An arginine on a loop of this archaeal peptidase S26 domain-containing protein stands at the edge of the binding site, beside hydrophobic strands and a loop bearing two asparagines. The binder is a nanobody, numbered sequentially like the target. Every structure and binding effect here comes from computation, not experiment.

Target: MEKLHVTIRGTSMLPSLKDGQDIICTVYCGQEISVGQVVIFTHPFDNNITAAKRVKIVNDDKLFVEGDNPDPLSSDDSHNFGYIEISSVIAVAD

Starting nanobody: QVQLQESGGGLVQPGGSLRLSCAASGLTSSIFTMGWFRQAPGKEREFVAMIIRIKGITDYADSVKGRFTISRDNGKNTVYLQMDSLKPEDTAVYYCAARFYILGSLRDESYYTSWGQGTQVTVSS

Modelled complex:
Amino acid sequence: MEKLHVTIRGTSMLPSLKDGQDIICTVYCGQEISVGQVVIFTHPFDNNITAAKRVKIVNDDKLFVEGDNPDPLSSDDSHNFGYIEISSVIAVAD
Amino acid sequence: QVQLQESGGGLVQPGGSLRLSCAASGLTSSIFTMGWFRQAPGKEREFVAMIIRIKGITDYADSVKGRFTISRDNGKNTVYLQMDSLKPEDTAVYYCAARFYILGSLRDESYYTSWGQGTQVTVSS
């Protein structure tokens, strides 16, 4: 499976992933996604925006995703935009 | 690291069509997004369309939606811009660009770090 080198940006994944930190991801091709994984996905409201967040809930074809940063203003995630479709997932962090 | 070569520009009448091509060479497997931008004389360069190389996800500027179609070949190293129903306001130099950085807004030209030389499109009676 193809790999992507993703540079984390911003503070929403602190303390786990720091701004500027490089992570290796696997391109998503339909493999099972589990709670606790970090996903790269297109924003449900804007296909032109990509983001990285942690999967909190898996519900069939939908994911609830959340930034790791406890500051509630640090992350635009499922608390703001709701569940994402699994079809919007581009890659999963290794 | 990546070289981009546009082709297919030219002179066309209003209502006509053109198809632009952009061939990428070099370290092409690292490209995340390929896009088209355009710059009319005296104006700032603006986003036209983009495609995520590995997934085929596309986006378009509002001014071209429904008229322009971005696509890619099987090898994913060449992208095309089919431009239909052309208008005088589409007259510009069209640039192909490649983006390696994955996160954030895919319309933001500052993240596109490889650029072609541009190809002129002129829509005139």

Replacements are always in the binder, and each variant is compared with the parent sequence, the best design so far.

## Positions 101, 105 and 107

What do Y101→L, S105→V and R107→S do in CDR3? Y101 lies against target T7 and R9, S105 grazes the target, and R107 rests on N48. Predicted binding is improved, and this variant becomes the parent sequence. L101 packs against L4, V6 and T50, V105 merely brushes N48, and S107 hydrogen-bonds to N48. Both the hydrophobic packing and the new bonds may help.

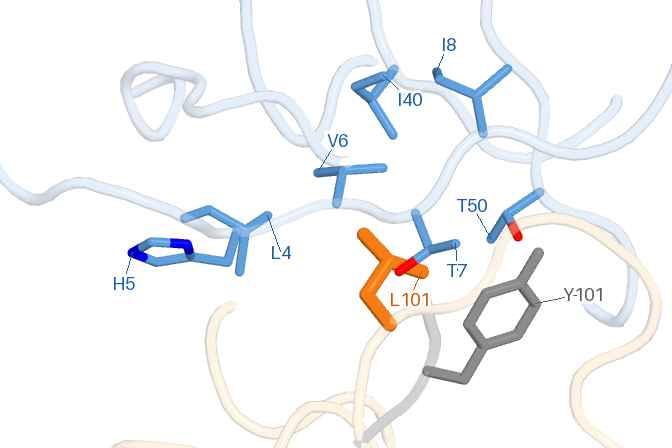
Y101→L near target L4, V6 and T7, with the old side chain gray, the new orange and target residues blue. Here and below, any dashes link polar atoms that lie close in one sampled model; the description keeps to bonds found in a majority of the models.

## Positions 101, 102 and 105

How do L101→F, I102→Y and V105→P fare? L101 covers target L4, V6 and T50, I102 meets T7 and R9, and V105 skims N48. Predicted binding is sharply reduced, and no reliable complex emerges. The rings may crowd the strand, or proline may distort CDR3.

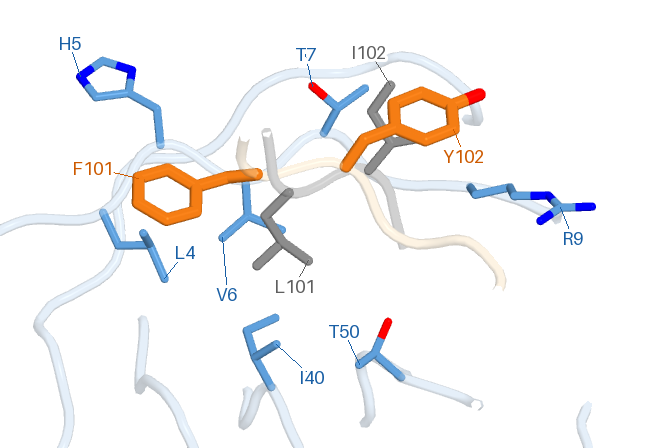
L101→F and I102→Y near target V6, T7 and R9.

## Positions 55, 101 and 103

What about K55→V, L101→M and L103→Y? K55, in CDR2, bonds to the target backbone at S87 and V89, L101 lies on V6, and L103 nestles among V6, I8, A51 and A52. The trio is predicted to diminish binding greatly. Its placement is uncertain; perhaps tyrosine outgrows the leucine's niche.

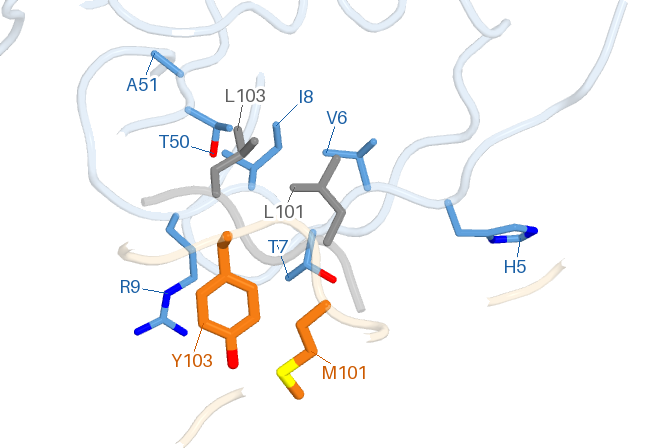
L103→Y and L101→M near target V6, I8 and A51.

## A ring at 106

Does L106→F matter? The leucine packs against target N48 and T50, and its backbone bonds to N48. Predicted binding falls steeply. Phenylalanine keeps all those contacts, so they leave the loss unexplained.

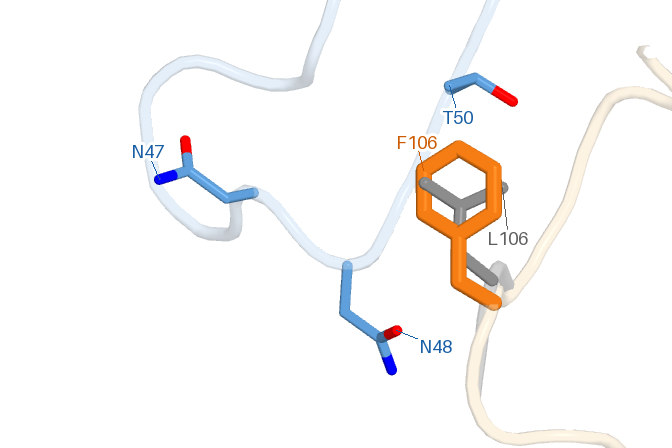
L106→F beside target N48 and T50.

## Position 53

What follows from R53→I in CDR2, where the arginine forms a salt bridge with target E2? This is predicted to boost binding, and it joins the parent sequence. I53 makes no lasting target contact, so contacts do not explain the gain, but the bridge appears dispensable.

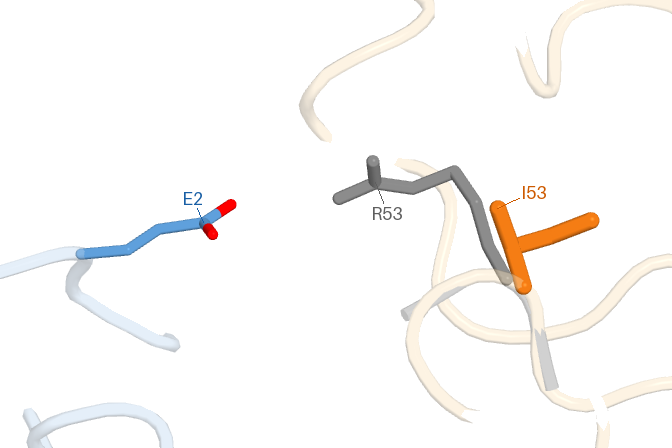
R53→I near target E2.

## Positions 32, 59 and 111

What do F32→S, D59→L and Y111→D bring? F32, in CDR1, touches target L4 and I90, D59 in CDR2 sits near the like-charged D46, and Y111 in CDR3 grazes R9. Predicted binding is greatly improved, and all three are carried forward. S32 has no steady contact, L59 packs against N47 and N48, and D111 forms a salt bridge with R9. Better charge matching is a plausible reason, though no replacement can be credited alone.

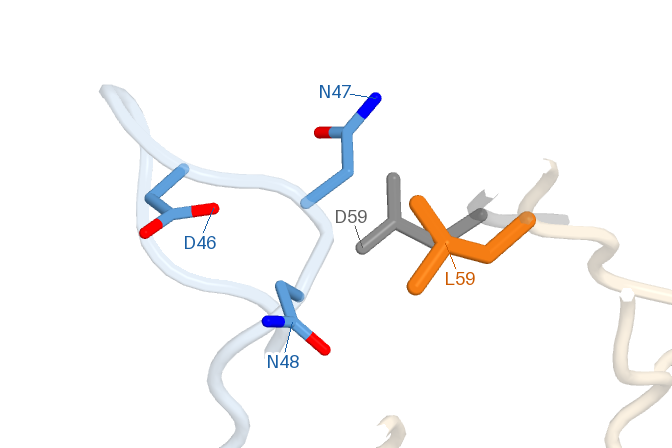
D59→L beside target D46, N47 and N48.

## Positions 54, 101 and 107

What happens with I54→L, L101→P and S107→P? I54 contacts target E2 and V27, L101 now lies on T7 and R9, and S107 bonds to N48. Predicted binding drops heavily, with no dependable docking. Proline restricts the backbone and cannot donate a hydrogen bond, so two may reshape CDR3.

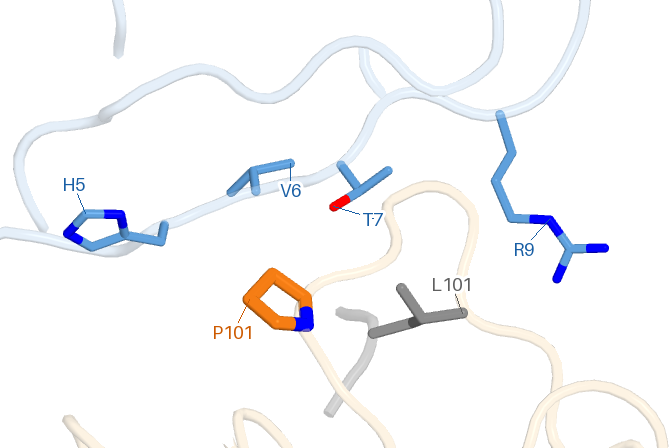
L101→P near target T7 and R9.

## A hydroxyl at 106

And L106→S, where leucine rests on target N48 and T50? It is predicted to diminish binding severely, and the complex becomes uncertain. Serine probably offers too little packing; given the phenylalanine result, shape seems to matter as well as greasiness.

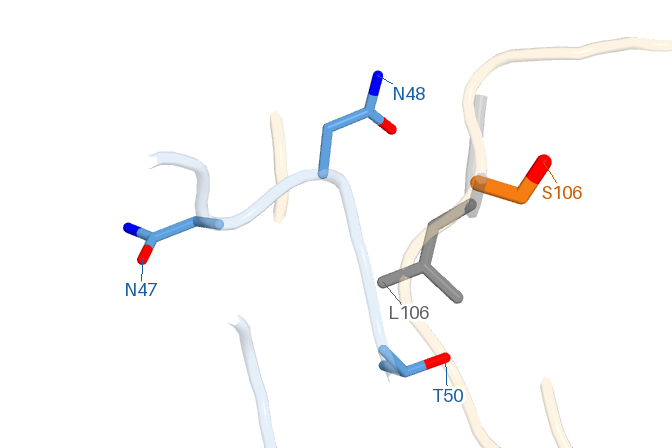
L106→S, laid onto the parent's pose, near target N48 and T50.

## Positions 59, 101 and 106

How do L59→R, L101→W and L106→I behave? The leucines touch target N47 and N48, T7 and R9, and N48 and T50, respectively. Predicted binding is much reduced. R59 bonds to the N47 backbone, but packing is lost on N48 from 59, on T7 from 101 and on T50 from 106. S107 also loses its bonds to N48, suggesting a poorly seated loop.

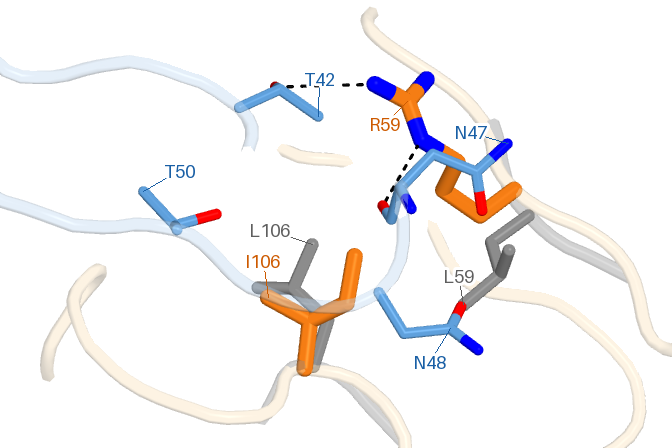
L106→I and L59→R near target N47, N48 and T50.

## Positions 103, 104 and 107

What comes of L103→Q, G104→P and S107→R? L103 sits among target V6, I8, I40, A51 and A52, G104 pairs with the T50 backbone, and S107 bonds to N48. A large loss of binding is predicted, without a trustworthy pose. Glutamine may be too polar for the niche, and proline could disrupt the pairing.

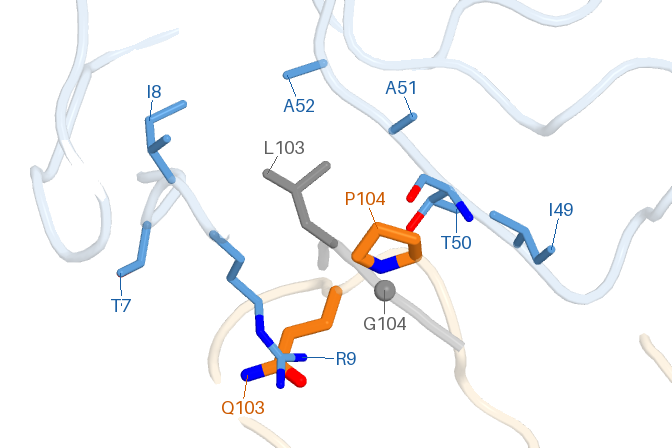
L103→Q and G104→P, laid onto the parent's pose, near target I8, T50 and A52.

## Positions 52, 102 and 103

What of I52→V, I102→M and L103→N? I52 skims target I90, I102 packs against V6 and I40, and L103 fills its niche. Predicted binding is strongly reduced. V52 has no steady contact, M102 turns to T7 and R9, and N103 no longer reaches V6, I8 or I40. Losing that hydrophobic cover is the likely cost.

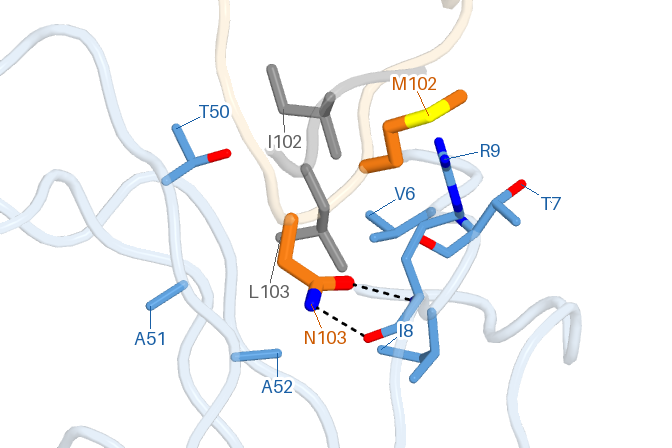
L103→N and I102→M near target V6, I8 and R9.

## Positions 101, 102 and 111

Where do L101→Y, I102→P and D111→Y lead? L101 meets target T7 and R9, I102 covers V6 and I40, and D111 pairs with R9. They are predicted to diminish binding sharply, leaving no credible pose. The starting design docks with both tyrosines, which casts suspicion on proline, though the salt bridge is also forfeited.

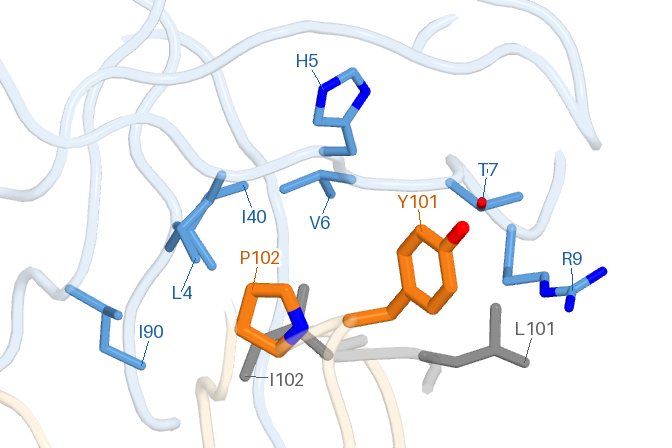
I102→P and L101→Y near target V6, T7 and I40.

## Position 107

What does S107→R do alone, given serine's hydrogen bonds to target N48? Predicted binding is reduced. Arginine keeps the backbone bond but trades the side-chain bond for packing, suggesting that the small hydroxyl suits N48 better.

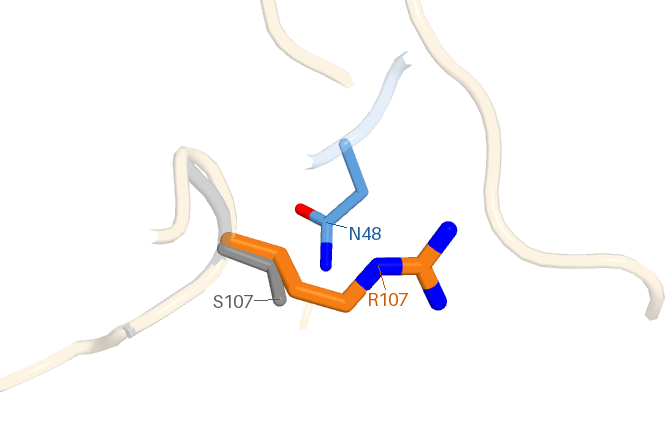
S107→R beside target N48.

## Positions 55, 103 and 107

How about K55→G, L103→P and S107→Y? K55 now bonds to the target's Y28 backbone and touches I90, L103 occupies its niche, and S107 bonds to N48. Predicted binding falls a long way, and the pose is unresolved. Three separate footholds change, and any could be responsible.

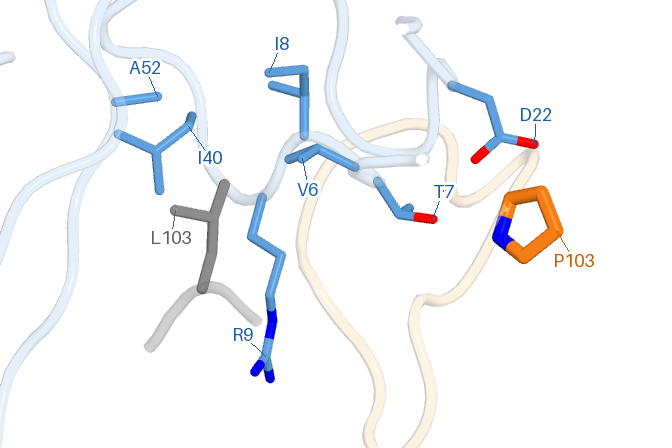
L103→P, laid onto the parent's pose, near target V6, I8 and I40.

## Positions 103, 104 and 105

What results from L103→E, G104→N and V105→R? L103 lies among hydrophobic target residues, G104 bonds to T50, and V105 brushes N48 and I49. Predicted binding is drastically reduced, with no convincing complex. Burying a charge at 103 is probably costly, and asparagine may not fit where glycine does.

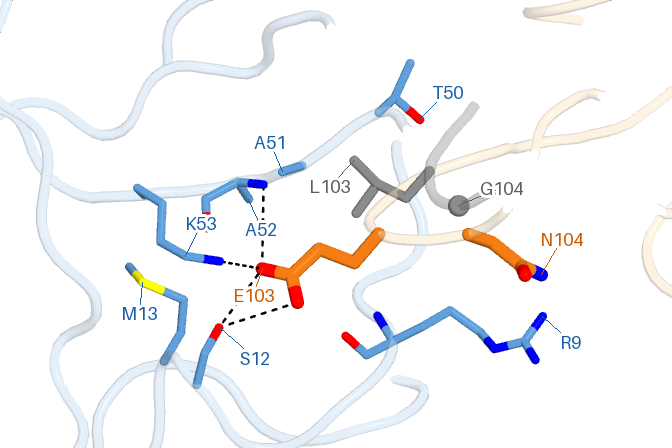
L103→E and G104→N near target T50, A51 and A52.

## Positions 57, 105 and 107

What about I57→Y, V105→L and S107→R? I57 grazes target I90, V105 skims N48 and I49, and S107 bonds to N48. The set is predicted to diminish binding greatly. Y57 gains contacts with T42 and N47, and L105 packs against N48 and I49, but the serine's side-chain bond goes, as does L59's packing on N48. The drop exceeds that of S107→R alone, so the added bulk may unsettle this region.

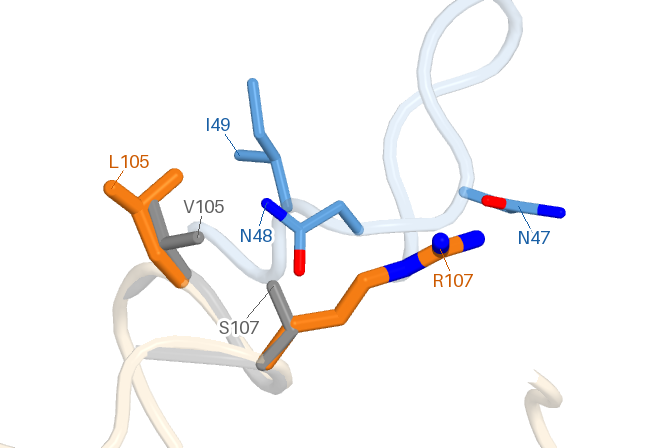
S107→R and V105→L beside target N48 and I49.

## What the target wants

The best design carries F32→S, R53→I, D59→L, Y101→L, S105→V, R107→S and Y111→D, and its predicted binding is far better than at the start.

Final nanobody: QVQLQESGGGLVQPGGSLRLSCAASGLTSSISTMGWFRQAPGKEREFVAMIIIIKGITLYADSVKGRFTISRDNGKNTVYLQMDSLKPEDTAVYYCAARFLILGVLSDESDYTSWGQGTQVTVSS

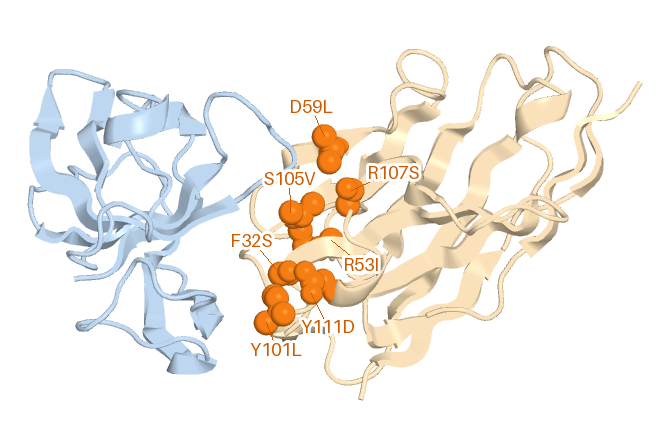
The final complex, target pale blue and binder pale orange, with side chains that differ from the start as orange spheres.

The predictions favor an aliphatic CDR3: L101 along target T7 and R9, I102 and L103 over V6 and I40, and G104 paired with T50. Single replacements support leucine at 106 and serine at 107, both against N48. Grouped replacements suggest an uncharged residue at 59, near target D46, and an acid at 111 facing R9. Binder I54 and K55 add contacts at the edge, while the bridge to target E2 appears unnecessary.

The predictions disfavor phenylalanine or serine at 106 and arginine at 107. Prolines in CDR3 and polar or bulky residues at 103 also look risky, although they appear only alongside other replacements.